Student: The target is a bacterial STAS domain-containing protein: MRGQIPILRIGPTLLTTVHIDLRDAVADAFQEDVLEAIEKTGSTGLLIDISGLDTVDSYVARIVAETGRMAKLMGTSTVLVGMRPEVSATLIRMGYAMEGVRTALNVDDGLELLGHVVPKRRGT

The starting nanobody is: QLQLVESGGGLVQAGGSMRLSCAASGTATIWLMGWHRQAPGKQRELVAKIRKGRTHYDDSVKGRFTISRDNTKNTVYLQMNSLKVEDTAVYYCAAIARGGGLGPYWGQGTQVTVSS

Co-folded model of the target and the binder:
Amino acid sequence: MRGQIPILRIGPTLLTTVHIDLRDAVADAFQEDVLEAIEKTGSTGLLIDISGLDTVDSYVARIVAETGRMAKLMGTSTVLVGMRPEVSATLIRMGYAMEGVRTALNVDDGLELLGHVVPKRRGT
Amino acid sequence: QLQLVESGGGLVQAGGSMRLSCAASGTATIWLMGWHRQAPGKQRELVAKIRKGRTHYDDSVKGRFTISRDNTKNTVYLQMNSLKVEDTAVYYCAAIARGGGLGPYWGQGTQVTVSS
């Protein structure tokens, strides 16, 4: 199950495009792959692109949120991108479960939130 | 199923030293441990983390703070030297653990106050 969902590095940010449903051993392997990639690369940003998923239920959304919270513990900011309107509605209903994970329309907007084009100012 | 309990916080004068401890208990397998802090009106931020002897520090604390782990007691420490007023915050122990995908874990926090 490890390595089934690819993780690409774009500067200080990791991009992962989820093309298969995150359940059971696939979800565990995905989370471990992400955490090891953060540790190995020292990346400060993580983009999770779910545009390849037809549906996102509360279980998959929780796995994404949990991954984002674990990344935040390691010093990595997470942005979720590629949500279809019906998926957005599901995530809104889950509210607090998505705490600590920001959202953007697409990869370009997600990278902007993470400060790639204009560096984030510290303590301005 | 992991519980984290911080200890060692309190009041200290600028330039002083303090050591925080975090004891982990439970059935989950710990992947990584670390320390975060949250100053009044600010977001929680990573201070230091440790995994398999590898350490990482926020730039603001490098050379002043040291994270270490006692493998026999499942305990992580943060030694804080040359403390500054801006180090005043609630310090949280944090862990990533595997055991049914139920991470991350946070302690309740311990207050550190640095006065001049």
């Amino acid at each position: 199950m490890r390595g089934q969902i690819p993780i690409l590095r774009i500067g200080p940010t990791l991009l992962t495009t989820v093309h298969i449903d995150l359940r059971d051993a696939v979800a565990d392997a995905f989370q471990e792959d992400v955490l090891e990639a953060i540790e190995k690369t020292g990346s400060t940003g993580l983009l999770i692109d779910i545009s390849g998923l037809d549906t996102v239920d509360s279980y998959v959304a929780r796995i994404v949120a949990e991954t984002g919270r674990m990344a935040k513990l390691m010093g990595t900011s997470t942005v979720l991108v590629g949500m279809r309107p019906e998926v957005s509605a599901t995530l809104i209903r889950m509210g607090y479960a998505m705490e600590g994970v920001r959202t953007a329309l697409n990869v370009d907007d997600g990278l902007e939130l993470l400060g790639h084009v204009v560096p984030k100012r510290r303590g301005t | 199923q992991l519980q984290l309990v911080e200890s060692g916080g309190g009041l200290v004068q600028a330039g002083g030293s303090m050591r925080l401890s975090c004891a982990a208990s439970g059935t989950a397998t710990i992947w990584l441990m670390g320390w975060h802090r949250q100053a009044p009106g600010k977001q929680r931020e990573l201070v230091a983390k440790i995994r398999k002897g590898r350490t990482h520090y926020d730039d603001s604390v490098k050379g002043r703070f040291t994270i270490s782990r006692d493998n026999t007691k499942n305990t992580v420490y943060l030694q804080m030297n040359s403390l500054k007023v801006e180090d005043t915050a609630v310090y949280y122990c944090a862990a990533i653990a595997r055991g049914g995908g139920l991470g991350p874990y946070w302690g309740q926090g311990t207050q550190v106050t640095v006065s001049s």

All structures and binding effects here are model predictions, not experimental findings.

Numbering each chain sequentially, what does the first trial, I96V in the binder's CDR3, do?

Tutor: Predicted affinity is far lower. I96 nestles against the target's L35, M70, L73 and M74, and with valine the nanobody cannot be placed reliably. This hydrophobic patch probably needs isoleucine's extra reach.

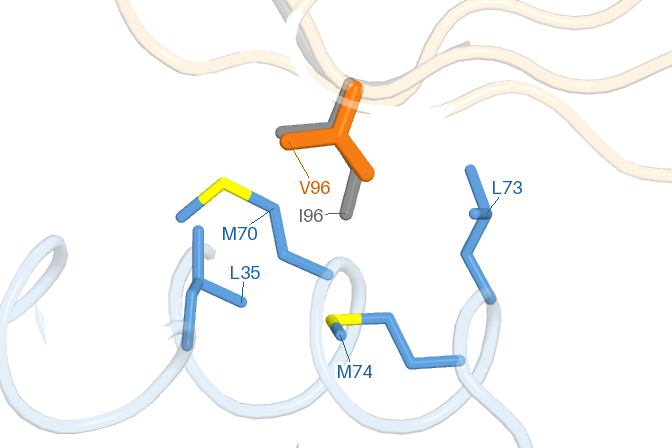
I96V beside target L35, M70, L73 and M74, with the old side chain gray, the new one orange and target residues blue. The close-ups each come from a single predicted structure, whose polar contacts are dashed; the text follows the consensus of the predictions, so the two can differ.

Student: What about G103D, in the same loop?

Tutor: It is predicted to diminish binding sharply. G103 grazes target E66 and M70, and aspartate leaves no credible complex. It may repel E66 or restrict a backbone that needs glycine.

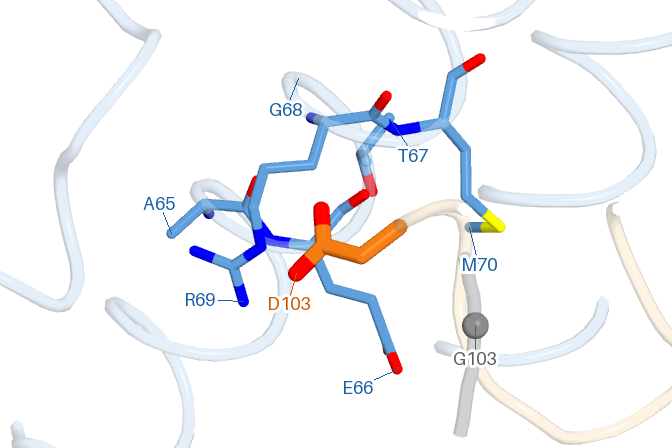
G103D overlaid on the parent structure, near target E66, R69 and M70.

Student: And A95L, also in CDR3?

Tutor: That is a poorer predicted binder. Either residue only brushes target L73, and binder P104 gains packing there, so the contacts don't explain the decline.

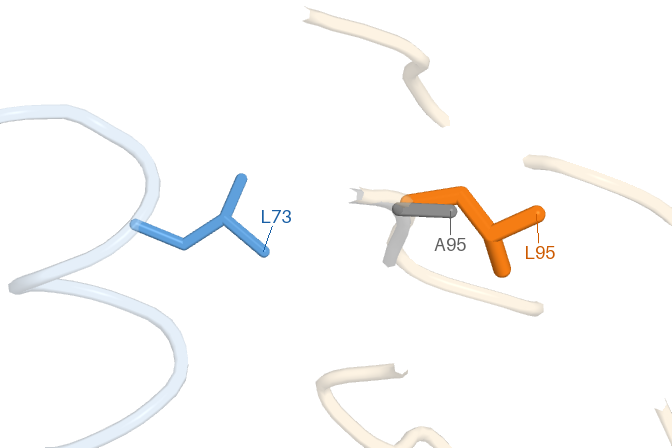
A95L beside target L73.

Student: How does I96M fare?

Tutor: The modelled interface deteriorates badly, with no dependable arrangement replacing isoleucine's hydrophobic contacts. Together with valine, this suggests that the patch needs a particular shape as well as a greasy side chain.

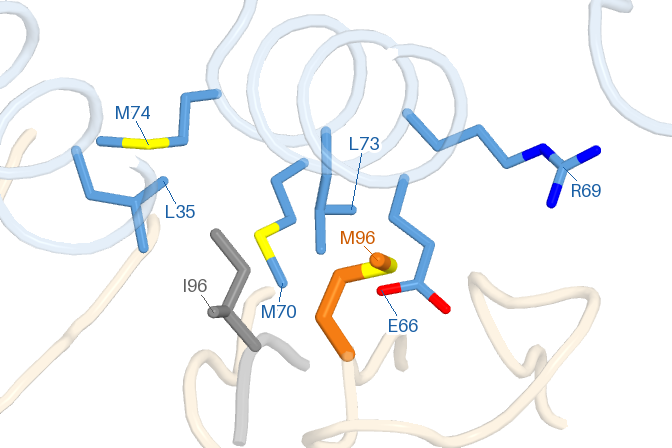
I96M among target L35, M70, L73 and M74.

Student: What happens with R98H in CDR3?

Tutor: Predicted affinity is lower. Arginine forms a salt bridge with target E32, whereas histidine, shorter and mostly uncharged, makes no lasting contact.

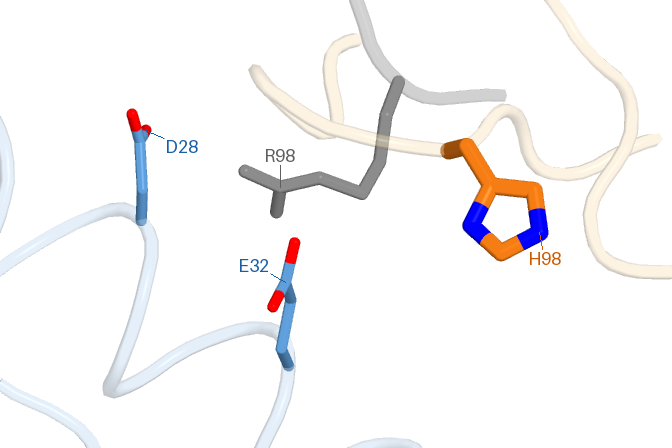
R98H near target D28 and E32.

Student: And A94Y, at the base of CDR3?

Tutor: It is a much poorer predicted binder. Alanine sits against target L73, while the tyrosine variant finds no clear binding position. The ring probably lacks room.

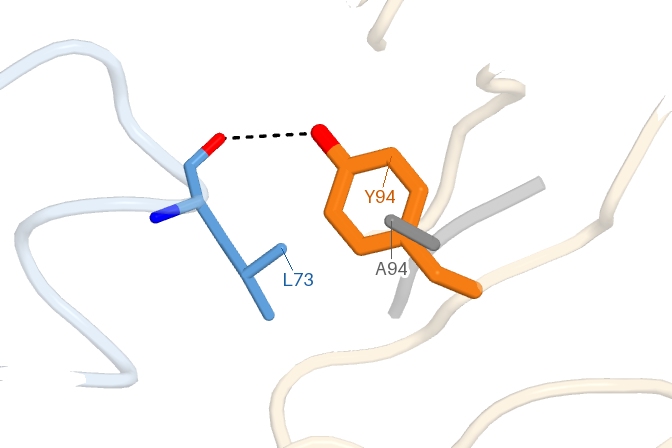
A94Y beside target L73.

Student: What does G53D do in CDR2?

Tutor: This swap is predicted to diminish binding. Neither residue consistently touches the target, so contacts offer no explanation.

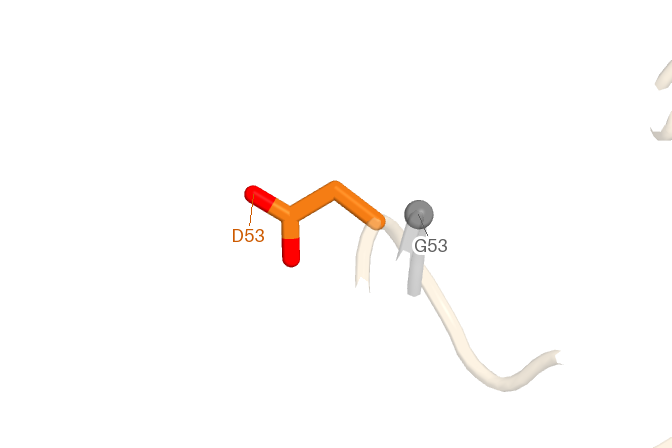
G53D, with no target residue close enough to draw.

Student: How about R51K, in that loop too?

Tutor: Predicted affinity is much lower. R51 lies against target E39 and forms a salt bridge with it, but with lysine the docking becomes uncertain. Charge alone seems insufficient; arginine's broad, flat tip may matter.

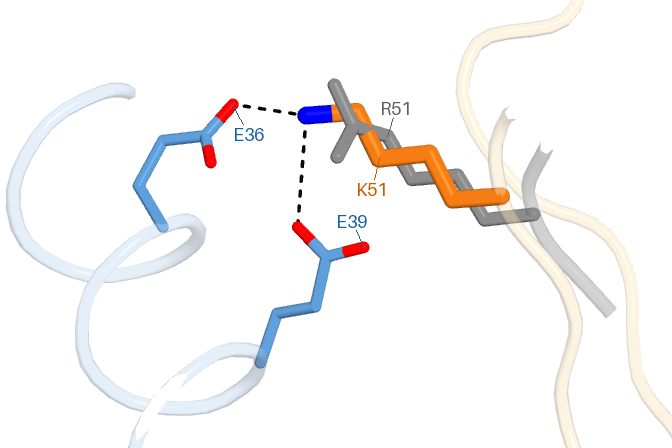
R51K near target E36 and E39.

Student: Back in CDR3, what about A94V?

Tutor: The modelled interface deteriorates severely. Alanine's fit against target L73 again gives way to an unreliable complex, suggesting that even modest added bulk is too much.

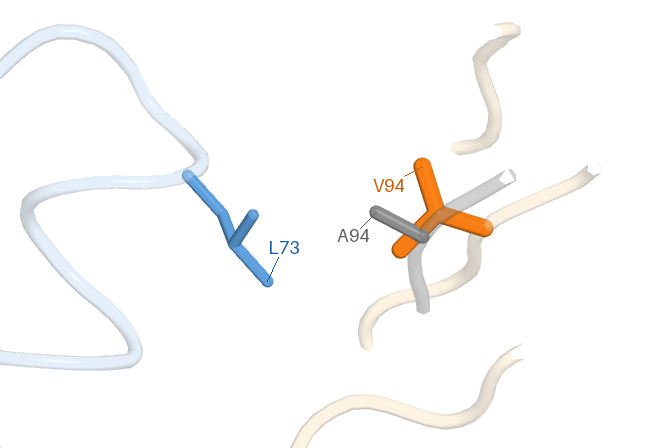
A94V beside target L73.

Student: And L32R in CDR1?

Tutor: It makes a far poorer predicted binder. Packing against target M74 is traded for a salt bridge with E39, and the nanobody shifts. Binder W31 and R51 gain contacts with target E32, but W31 leaves target E36, and framework H36 loses its packing and backbone hydrogen bond with target L73. The gains apparently cannot repay those losses.

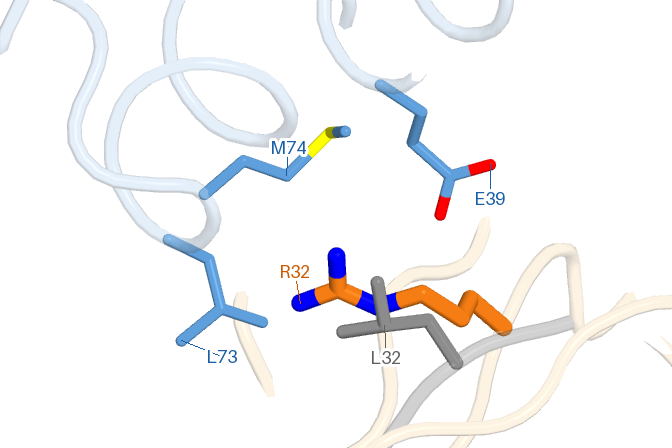
L32R near target E39, L73 and M74.

Student: What comes of K49W in CDR2?

Tutor: It is predicted to boost binding, and this variant replaces the starting design as the parent sequence. Tryptophan keeps lysine's hydrogen bond to the backbone of target M74 and adds packing against E39 and M74, the likely source of the gain.

The nanobody also shifts. Its W31 moves from target E36 and M74 to Q31 and E32, and its R51 takes over from R98 in pairing with target E32.

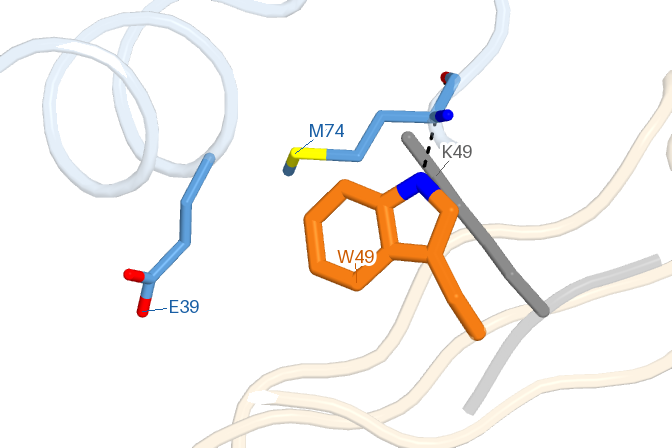
K49W beside target E39 and M74.

Student: On that parent sequence, what does R54N in CDR2 do?

Tutor: Predicted affinity is higher, so the swap is kept. Arginine's packing and salt bridge with target E39 become a hydrogen bond from asparagine. With binder W49 and R51 nearby, a compact, neutral partner may fit around E39 more easily.

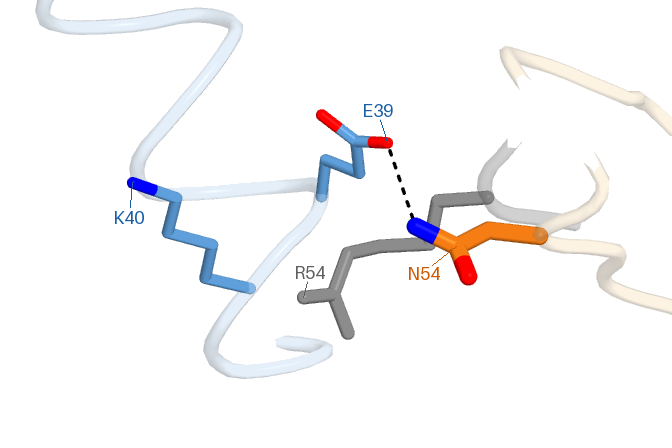
R54N near target E39 and K40.

Student: What if W49K restores lysine while N54 stays?

Tutor: The modelled interface deteriorates. The hydrogen bond to target M74's backbone survives, but the ring's packing goes, as does the bond from binder N54 to target E39. Tryptophan may help hold that pair in place.

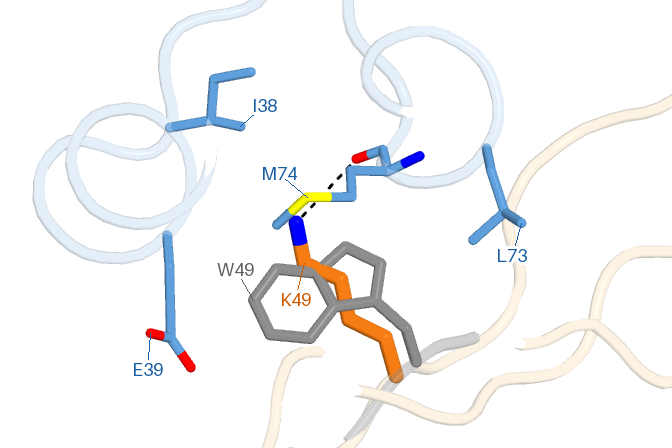
W49K near target I38, E39, L73 and M74.

Student: How does the trial of W31G in CDR1 turn out?

Tutor: It is a poorer predicted binder. In the current parent sequence, W31 rests on target L35, E36 and M74. Glycine loses these contacts, and binder I96 parts from M74, so the ring probably supports neighbouring packing too.

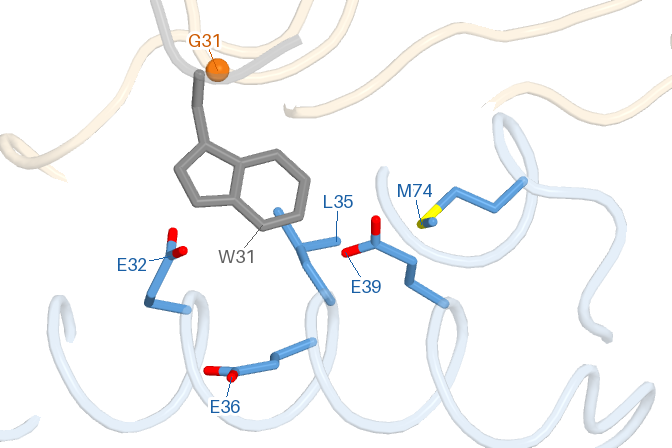
W31G near target L35, E36 and M74.

Student: And W49F in CDR2?

Tutor: Predicted affinity is lower. Phenylalanine still meets target M74, but lacks the ring NH to bond with its backbone. Packing against target E39 disappears, along with binder N54's bond to it. Tryptophan seems to combine what lysine and phenylalanine each offer only in part.

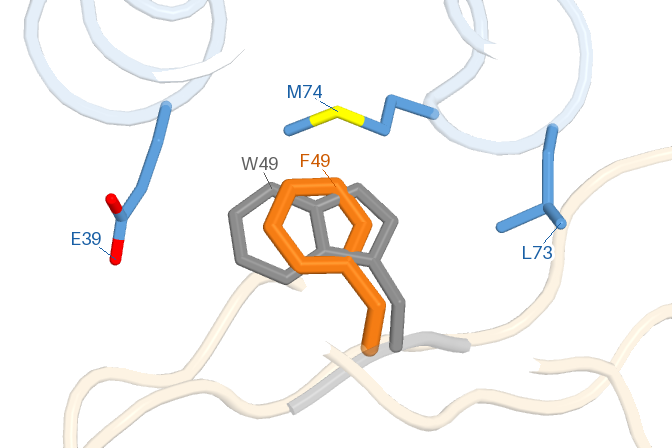
W49F near target E39, L73 and M74.

Student: What about G101R in CDR3?

Tutor: The modelled interface improves, and R101 joins the parent sequence. Glycine has no stable contact, and arginine only skims target E66. Elsewhere, binder W31 gains packing with target E39, and binder P104 with target M70. The benefit may be indirect, or reflect attraction to an acidic surface.

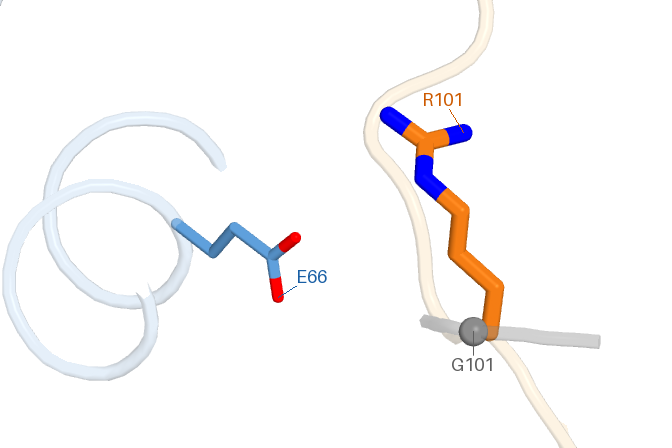
G101R near target E66.

Student: And P104A, further along CDR3?

Tutor: This is a better predicted binder, and the swap is carried forward. Proline presses against target R69 and M70, while alanine only brushes those and L73. However, binder R101 now forms a salt bridge with target D28, packs against Q31 and hydrogen-bonds to Y59. Removing proline's constraint may let the loop settle differently, outweighing lost packing of binder W31 with target E39 and binder L102 with target Q31.

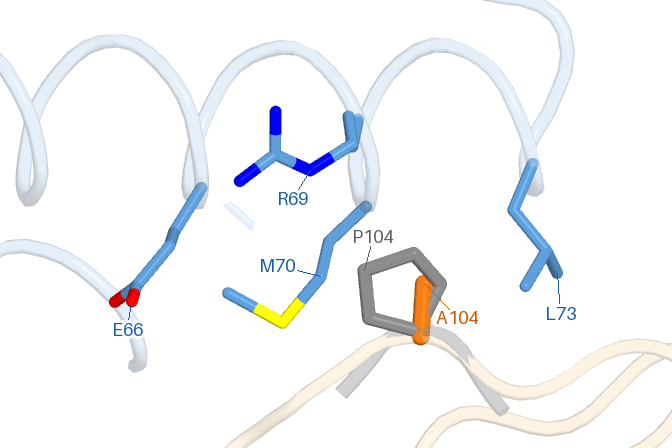
P104A near target E66, R69, M70 and L73.

Student: Which design is best overall?

Tutor: K49W/R54N/G101R/P104A, with a confidently modelled interface and far higher predicted affinity than the start: QLQLVESGGGLVQAGGSMRLSCAASGTATIWLMGWHRQAPGKQRELVAWIRKGNTHYDDSVKGRFTISRDNTKNTVYLQMNSLKVEDTAVYYCAAIARGGRLGAYWGQGTQVTVSS

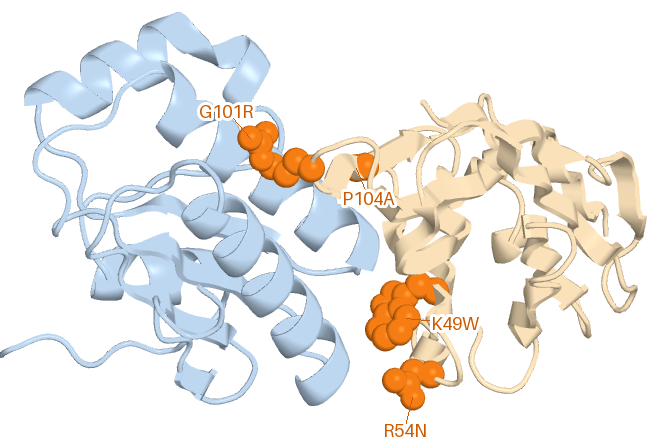
The final complex, with the target pale blue, the binder pale orange and the side chains of K49W/R54N/G101R/P104A as orange spheres.

Student: What does this target want from a binder?

Tutor: The predictions favor a close fit over the target's hydrophobic L35, M70, L73 and M74. The binder supplies it with tryptophan at 31, leucine at 32, a small alanine at 94 and isoleucine at 96, joined by L102 and framework W106. Binder H36 and W49 add hydrogen bonds to the target backbone, with position 49 preferring a ring that can also donate that bond.

Around this patch, they favor well-placed partners for acidic residues: arginine at 51 and asparagine at 54 for target E39, arginine at 98 for target E32, and arginine at 101 for target D28, apparently helped by alanine at 104.

They disfavor added bulk at binder positions 94 and 95, aspartate at 53 or 103, arginine at 32, and removing the ring at 31. Even conservative swaps at 51 and 96 carry a large predicted cost.